# Design review: an antibody Fv against a Clostridium transcriptional regulator

The target is a helix-turn-helix transcriptional regulator from Clostridium; the sequence here may be one domain of it. Proteins of this family typically bind DNA and control gene expression.

Target sequence: MFSNLKTLRIDNSISVDQMKDLLGLKTKAAYYKKESGSVKFTLHEAKKISDFFKLSIEQIFFDSHVPNKNYNTII

The binder is an antibody Fv, a paired VH and VL. Residues are numbered sequentially along each chain, not by an antibody scheme.

Starting design: VH: EVKLLESGGGLVQPGGSLKLSCAASGFSFRFYWMNWVRQAPGKGLEWIGEIDATGTTINYTPSLKDKFIISRDNAKNTLYLQMIKVRSEDTALYYCVRLLNYIIGLQSWGQGTLVTVSA VL: QAVVTQESALTTSPGETVTLTCRSSTGAVTDGHYANWVQEKPDHLFTGLIGGTSYRTPGVPARFSGSLIGDKAALTITGAQTEDEAIYFCALLYSNTWVFGGGTKLTVL

Predicted complex (target, then binder):
Amino acid sequence: MFSNLKTLRIDNSISVDQMKDLLGLKTKAAYYKKESGSVKFTLHEAKKISDFFKLSIEQIFFDSHVPNKNYNTII
Amino acid sequence: EVKLLESGGGLVQPGGSLKLSCAASGFSFRFYWMNWVRQAPGKGLEWIGEIDATGTTINYTPSLKDKFIISRDNAKNTLYLQMIKVRSEDTALYYCVRLLNYIIGLQSWGQGTLVTVSA
Amino acid sequence: QAVVTQESALTTSPGETVTLTCRSSTGAVTDGHYANWVQEKPDHLFTGLIGGTSYRTPGVPARFSGSLIGDKAALTITGAQTEDEAIYFCALLYSNTWVFGGGTKLTVL
């Protein structure tokens, strides 16, 4: 489950159709499987999502957030 | 519900400094680019600058680059604007604005905090 | 640098369709300028209406729409209402810099 990705999509009222179209997927189900972690994202798909949200791949897909991190540190 | 609350405005003398705050709530602040925008009395809007989600990338309107320092503290969900050697033309309402990406845009605005520069 | 130009004032009536425009001094406005439309109501209450040319912010009434018309960005209000009386700013993105227009005062009589 990519919880940060799901939170970003829901919080901004971004539809699964928009995400499907962003990635060039044919069905909503194909997107849901990737977001749930059942099917892998490709590097190109992860890059498109990163560009769309203006966030790093690490922030979207891997960040478990440590509250004591220095905010001026390069990710 | 997204809430942005600016504070720290007030009366300041020319040449002084002032640090404004914007308290954010109702969203995961650490994922959003944040912006400062100002409106001088009787004038339109002027974009001051932006800071990325982690505080690593900071961009300013070129003519304002040496007048302001934007920073953020993600543990406190707070955006800051440090004003340096203020002049009378810096009298304005200062707004904190949330941005996720360019498509969604400058969607959520605070109420503003008034800075008055008076000799 | 770039100057963003809007009509200074427009007058419309309830039920009419009105279009506000946003012009760039650098040439035609494209989707790459990510035109934003922001509403200012009294007292200095700002609300984002449209981003990325045509993306309507959730909760914004469907009568507001954004588009490109010719070489300009446009905000169209289909069936204007008295509560739409406000100042409307557009913003265009140039590289990493947002530039606002001077705002259009819309009067609904």

The starting design has no pose the model trusts, so its contacts cannot be read. What can be read is its sequence: the VH loops are rich in aromatic and greasy residues, including F31 and Y32 in CDR-H1 and the run from L99 to I104 in CDR-H3. Everything below, structures and verdicts alike, is computed rather than measured: a model judges how well each interface holds together, and nobody has tested binding at the bench. Each round mutates the baseline, meaning the best design so far.

## Round 1: I104S in VH

Predicted binding verdict for I104S in CDR-H3: worsened. The mutation trades a bulky, greasy side chain for a small polar one. Neither version has a trusted pose, so no contact explains the drop; lost hydrophobic bulk is a possible reason. The starting design remains the baseline.

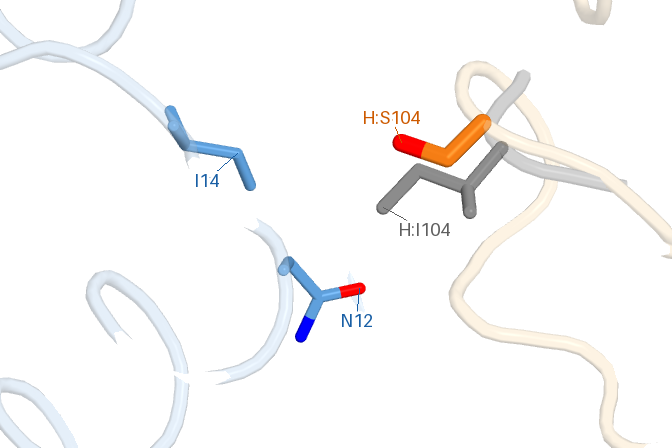
Close-up of I104S in VH near target N12 and I14, with the old side chain in gray, the new one in orange and the target's residues in blue. The close-ups each come from a single predicted structure, whose polar contacts are dashed; the text goes by what most predictions agree on, which may be fewer bonds.

## Round 2: G55S and I104P in VH

By the model's reckoning, the variant carrying G55S in CDR-H2 and I104P in CDR-H3 is a weaker binder than the baseline. G55S adds a small polar side chain where there was none, while I104P puts a rigid ring in place of a flexible greasy chain. Proline's stiffness may disturb the loop, but the two mutations arrive together and neither can be blamed alone. There are again no reliable contacts to consult, and the baseline is unchanged.

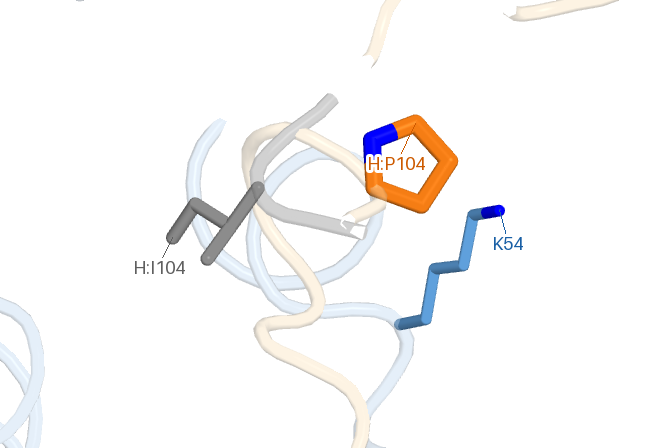
Close-up of I104P in VH near target K54, with the old binder laid onto the new pose.

## Round 3: I103V in VH

Logged: I103V in CDR-H3, with predicted affinity for the target maintained. Valine is a slightly smaller relative of isoleucine, equally greasy and also branched, so a near-neutral result is plausible. The contacts are too uncertain on either side to say more. With no gain to carry forward, I103 stays in the baseline.

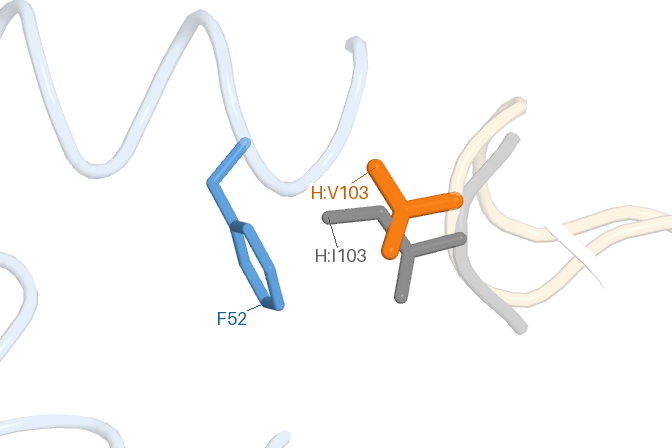
Close-up of I103V in VH near target F52.

## Round 4: F31Y and I103P in VH

Predicted binding verdict for F31Y in CDR-H1 plus I103P in CDR-H3: worsened. F31Y keeps the aromatic ring and adds a hydroxyl; I103P brings in proline's rigidity. The loss could come from either mutation or from both, and without a trusted pose the model offers no contact to separate them. Both are dropped.

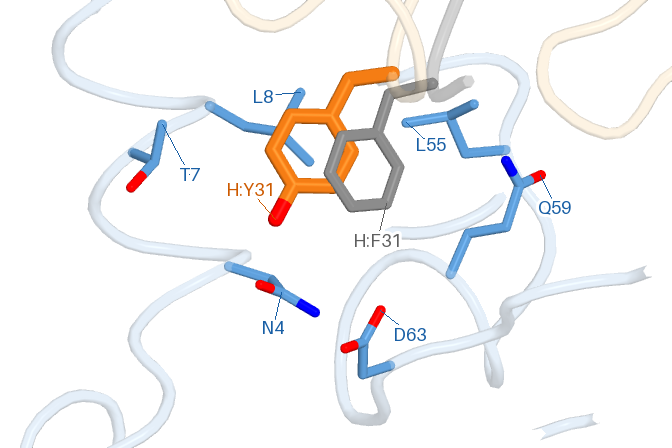
Close-up of F31Y in VH near target N4, T7, L8, L55, Q59 and D63.

## Round 5: T54K and L100T in VH

By the model's reckoning, the variant with T54K in CDR-H2 and L100T in CDR-H3 is a far stronger binder than the baseline. It also has a pose clear enough to read. K54 of VH lies against target Q59, while T100 of VH hydrogen-bonds to target N12 and rests against N12 and F53. A small side chain with both a hydroxyl and a methyl group plausibly suits a spot that offers a polar neighbor and an aromatic one. How much each mutation contributes is unresolved. Both are carried forward, and this variant is the new baseline.

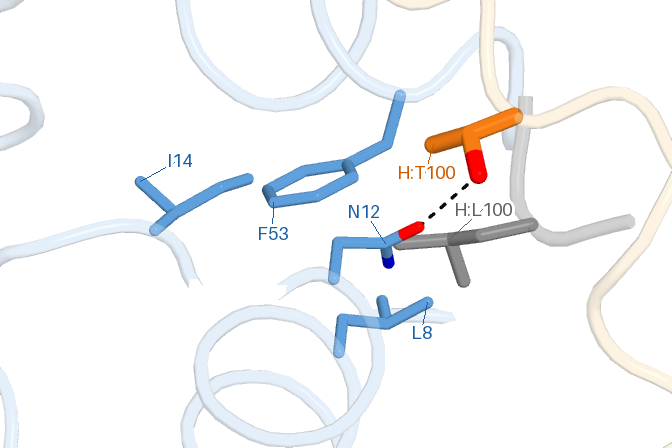
Close-up of L100T in VH near target L8, N12, I14 and F53.

## Round 6: F31L in VH

Logged: F31L in CDR-H1, with predicted affinity for the target improved. In the baseline, F31 touches target N4, L8 and L55. L31 keeps N4 and L8 but gives up L55, and the neighboring R30 of VH gains a hydrogen bond to N4. The benefit may lie in a smaller greasy side chain that still covers L8 while leaving room for R30. This is a plain gain, smaller than the previous one, and L31 joins the baseline.

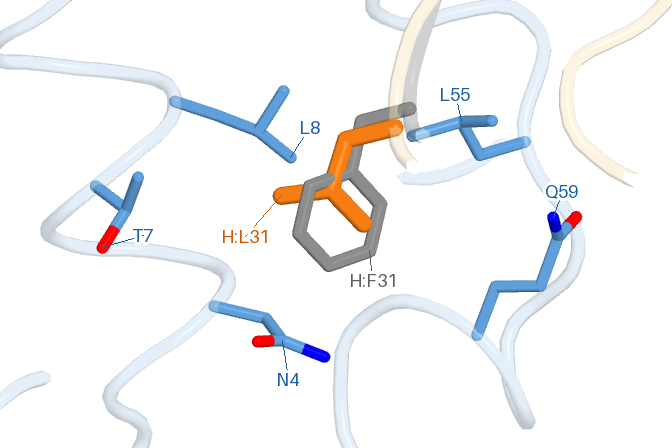
Close-up of F31L in VH near target N4, T7, L8, L55 and Q59.

## Round 7: F27W and Y102S in VH

Predicted binding verdict for F27W in CDR-H1 plus Y102S in CDR-H3: much worsened. In the baseline, F27 has only a marginal contact with target D11, whereas Y102 both hydrogen-bonds to target K54 and lies along it. In the variant, neither position has a reliable contact. Serine is too short to replace a tyrosine's reach, which makes Y102S the likelier culprit, though this round cannot prove it. The baseline stands.

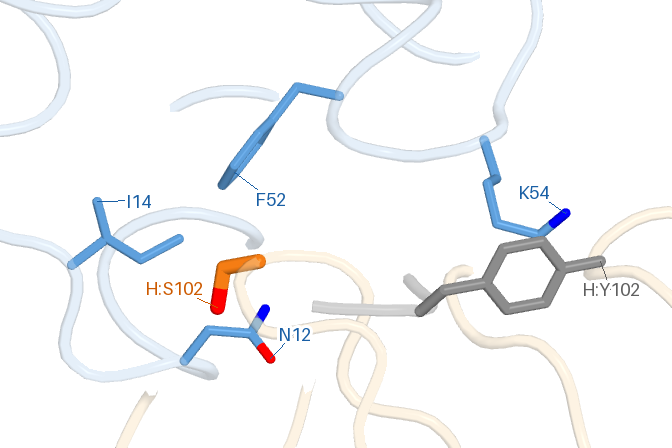
Close-up of Y102S in VH near target N12, I14, F52 and K54, with the variant laid onto the earlier design's pose.

## Round 8: R30T and T100L in VH

By the model's reckoning, the variant with R30T in CDR-H1 and T100L in CDR-H3 is a far weaker binder than the baseline. R30 had hydrogen-bonded to target N4 and rested against H65; T100 had hydrogen-bonded to N12 and touched F53. The trusted pose disappears, and those contacts go with it. Leucine cannot hydrogen-bond through its side chain, and threonine is much shorter than arginine, so either swap could hurt. Their shares remain unknown, and R30 and T100 both stay.

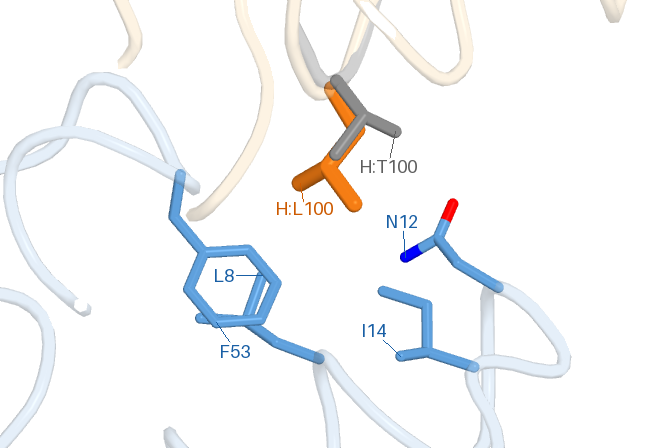
Close-up of T100L in VH near target L8, N12, I14 and F53.

## Round 9: Y32I in VH

Logged: Y32I in CDR-H1, with predicted affinity for the target much worsened. Y32 packs against target L8 and D11 and hydrogen-bonds to D11 and N12. I32 keeps only a faint contact with N12, and I104 of VH loses its own packing there. Two new hydrogen bonds appear, one from the backbone of VH S28 to D11 and one from the side chain of VH R98 to D11's backbone, but they do not rescue the prediction. Isoleucine is greasy yet has no polar group, a poor match for an acid and an amide. Y32 remains in the baseline.

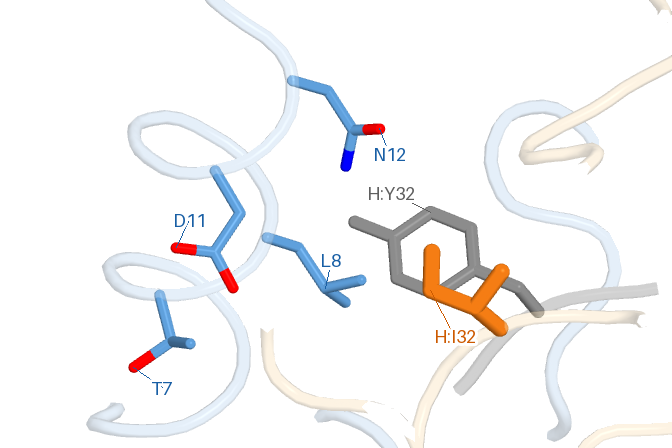
Close-up of Y32I in VH near target T7, L8, D11 and N12.

## Round 10: Y102L in VH

Predicted binding verdict for Y102L in CDR-H3: much worsened. This time position 102 changes alone. The baseline tyrosine hydrogen-bonds to target K54 and packs along it; with leucine, no reliable contact remains. Leucine keeps some greasy bulk but loses both the ring and the hydroxyl, so bulk alone seems insufficient beside this lysine. Y102 is kept.

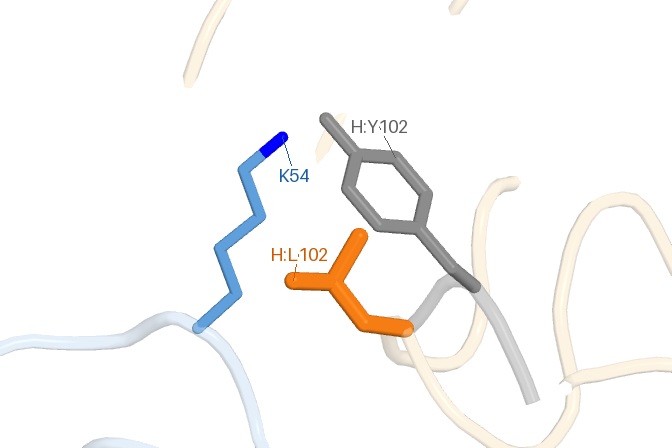
Close-up of Y102L in VH near target K54.

## Round 11: L31S in VH

By the model's reckoning, the L31S variant, altered in CDR-H1, is a far weaker binder than the baseline. L31 covers target N4 and L8; S31 has no trusted contact with either. Serine is small and polar, so it probably offers too little greasy surface for L8. The baseline keeps its leucine.

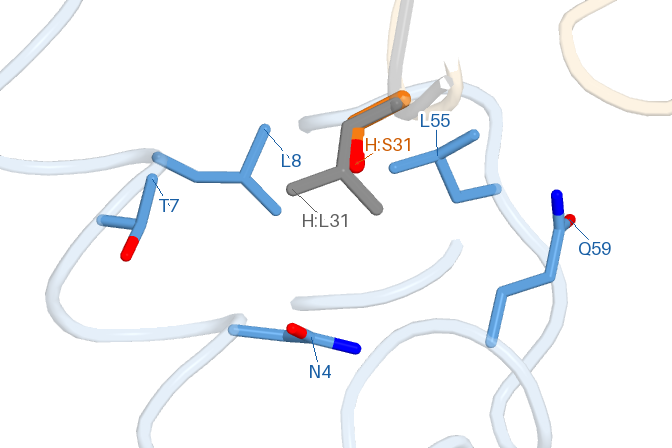
Close-up of L31S in VH near target N4, T7, L8, L55 and Q59, with the variant laid onto the earlier design's pose.

## Round 12: T100Y in VH

Logged: T100Y in CDR-H3, with predicted affinity for the target much worsened. T100 hydrogen-bonds to target N12 and packs on N12 and F53, and none of this survives in a reliable pose. Tyrosine also carries a hydroxyl, so polarity alone is not enough; its much larger size is the likely problem. T100 stays.

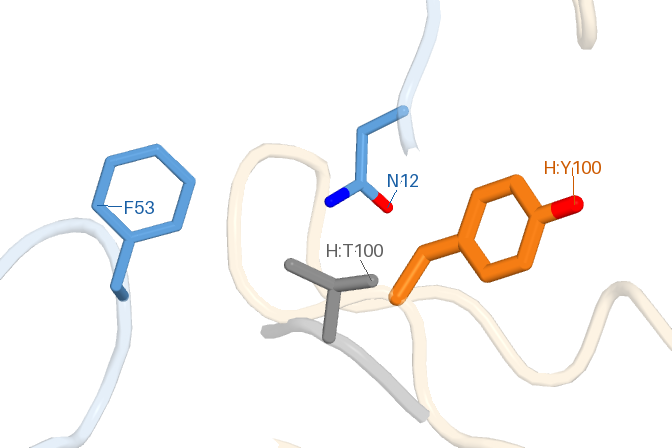
Close-up of T100Y in VH near target N12 and F53, with the variant laid onto the earlier design's pose.

## Round 13: K54D and T100V in VH

Predicted binding verdict for K54D in CDR-H2 plus T100V in CDR-H3: much worsened. K54 of VH had packed on target Q59, and D54 scarcely reaches it. V100 still touches N12 but loses the hydrogen bond and the contact with F53. Elsewhere, VH R30 leaves H65 and VH I104 leaves N12. Valine resembles threonine in shape but lacks the hydroxyl, which may matter here, although the shorter, oppositely charged D54 clouds the reading. Neither mutation is carried forward.

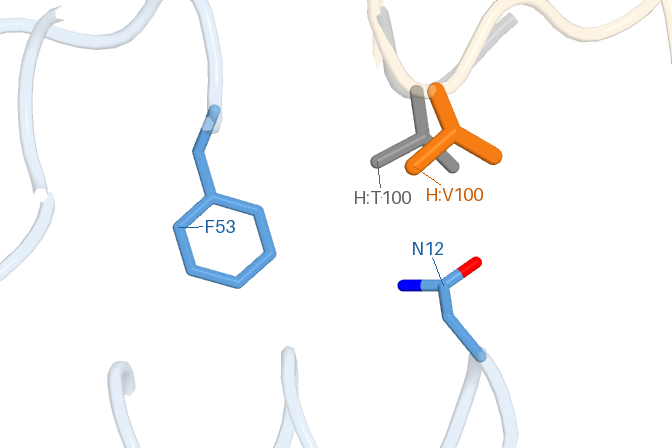
Close-up of T100V in VH near target N12 and F53.

## Round 14: Y102R in VH

By the model's reckoning, the Y102R variant, altered in CDR-H3, is a far weaker binder than the baseline. R102 still packs against target K54, but the hydrogen bond is gone and two positive charges now sit close together. That repulsion is the natural suspect. VH L99 also loses its contact with K54, and new packing by VH N101 on F52 and F53, and by VH I103 on F52, does not compensate. Y102 holds its place.

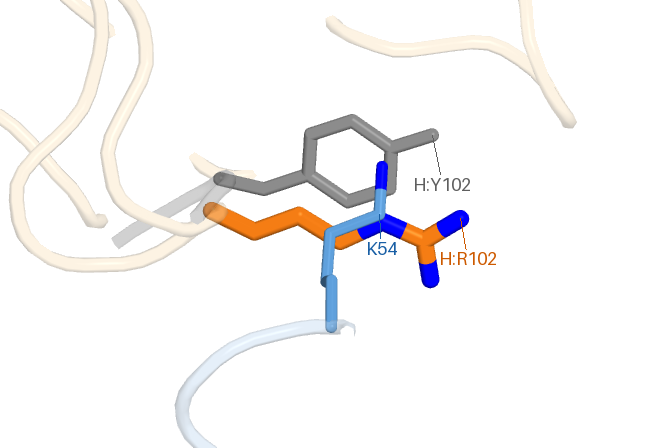
Close-up of Y102R in VH near target K54.

## Round 15: I104N in VH

Logged: I104N in CDR-H3, with predicted affinity for the target much worsened. I104 packs on target N12, and the asparagine replacement has no trusted contact. Swapping a greasy side chain for a polar one probably costs packing that a possible new hydrogen bond does not repay. The baseline is untouched.

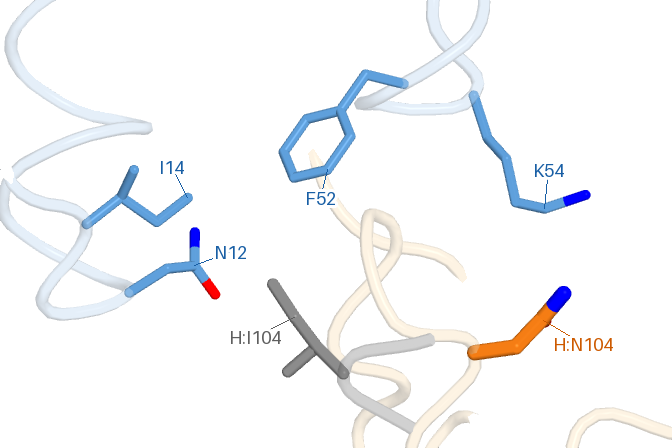
Close-up of I104N in VH near target N12, I14, F52 and K54, with the variant laid onto the earlier design's pose.

## Round 16: I104L in VH

Predicted binding verdict for I104L in CDR-H3: steady. Leucine packs on target N12 just as isoleucine does, and the backbone of VH S28 gains a hydrogen bond to D11. The two side chains are similar in size and greasiness, which fits the level result. I104 remains, since leucine brings no clear gain.

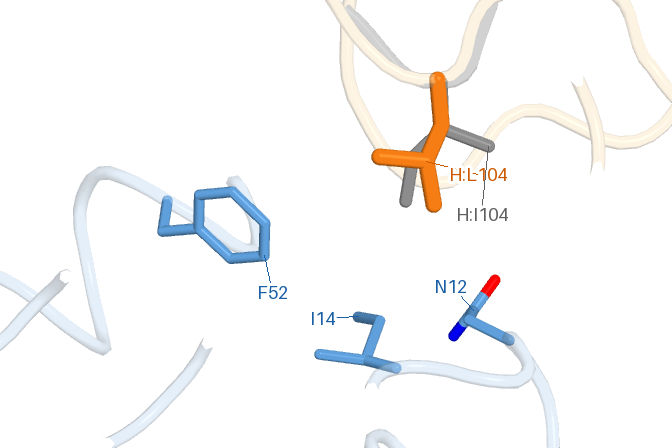
Close-up of I104L in VH near target N12, I14 and F52.

## Round 17: A53L and T100V in VH

By the model's reckoning, the variant with A53L in CDR-H2 and T100V in CDR-H3 is a far weaker binder than the baseline. A53 only grazes target L55 and Q59, while T100 has its hydrogen bond to N12 and its packing on N12 and F53. None of these contacts is reliable in the variant. The extra bulk of L53 and the missing hydroxyl of V100 are both plausible causes, and the pairing hides which dominates. The baseline is retained.

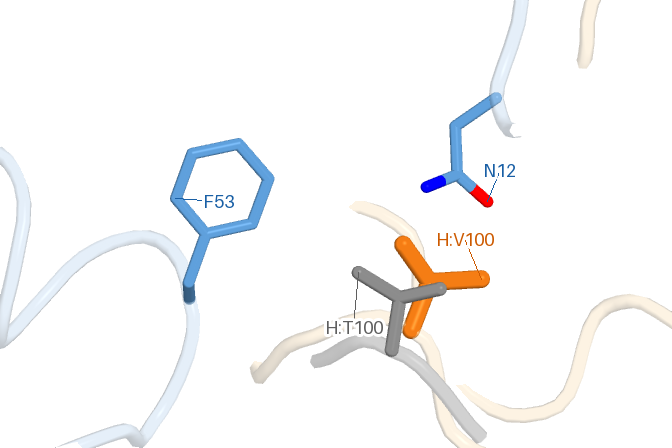
Close-up of T100V in VH near target N12 and F53.

## The design that stands

The best design is the one reached in round 6: the starting Fv with F31L, T54K and L100T in VH. It is predicted to bind far better than the start, through an interface the model holds with confidence.

Final design: VH: EVKLLESGGGLVQPGGSLKLSCAASGFSFRLYWMNWVRQAPGKGLEWIGEIDAKGTTINYTPSLKDKFIISRDNAKNTLYLQMIKVRSEDTALYYCVRLTNYIIGLQSWGQGTLVTVSA VL: QAVVTQESALTTSPGETVTLTCRSSTGAVTDGHYANWVQEKPDHLFTGLIGGTSYRTPGVPARFSGSLIGDKAALTITGAQTEDEAIYFCALLYSNTWVFGGGTKLTVL

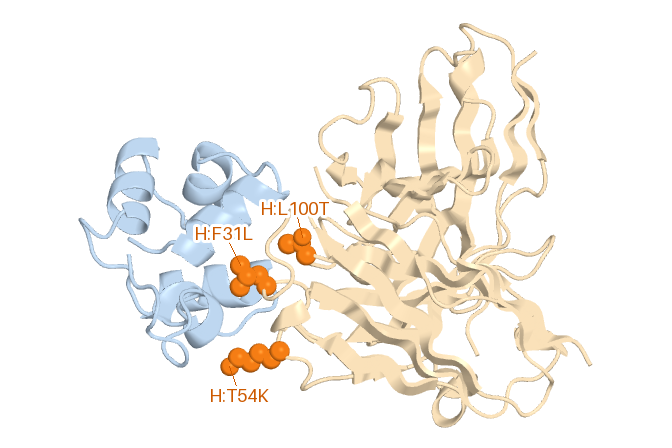
The whole final complex, with the target in pale blue, the binder in pale orange and the side chains that differ from the start as orange spheres.

## What this target wants from a binder

The predictions favor a VH-led interface, with CDR-H1 and CDR-H3 doing most of the work; VL adds only P58, resting on target S13.

In CDR-H1, position 31 favors a medium-sized greasy side chain over target N4 and L8: leucine outranks phenylalanine, and serine fails badly. Position 32 favors tyrosine, which combines packing with hydrogen bonds to D11 and N12; isoleucine is a poor substitute. R30 reaches N4 and H65 and looks worth keeping, though its only replacement came alongside another mutation.

In CDR-H3, position 100 favors threonine, small and able to hydrogen-bond to N12. Tyrosine fails there on its own; leucine and valine fail only in company, so the case against them is less certain. Position 102 favors tyrosine against target K54. Leucine and arginine each fail alone, and a positive charge facing that lysine is best avoided. Position 104 wants a greasy side chain against N12: isoleucine and leucine are interchangeable, while serine and asparagine are not tolerated. Proline at 103 or 104 appeared only in losing pairs, which is a reason for caution rather than a rule.

In CDR-H2, K54 of VH packs on Q59 and belongs to the best design, but its own contribution was never isolated. Finally, W33, R98, L99 and N101 of VH all make contacts in the final model and were never mutated, so their importance is still an open question.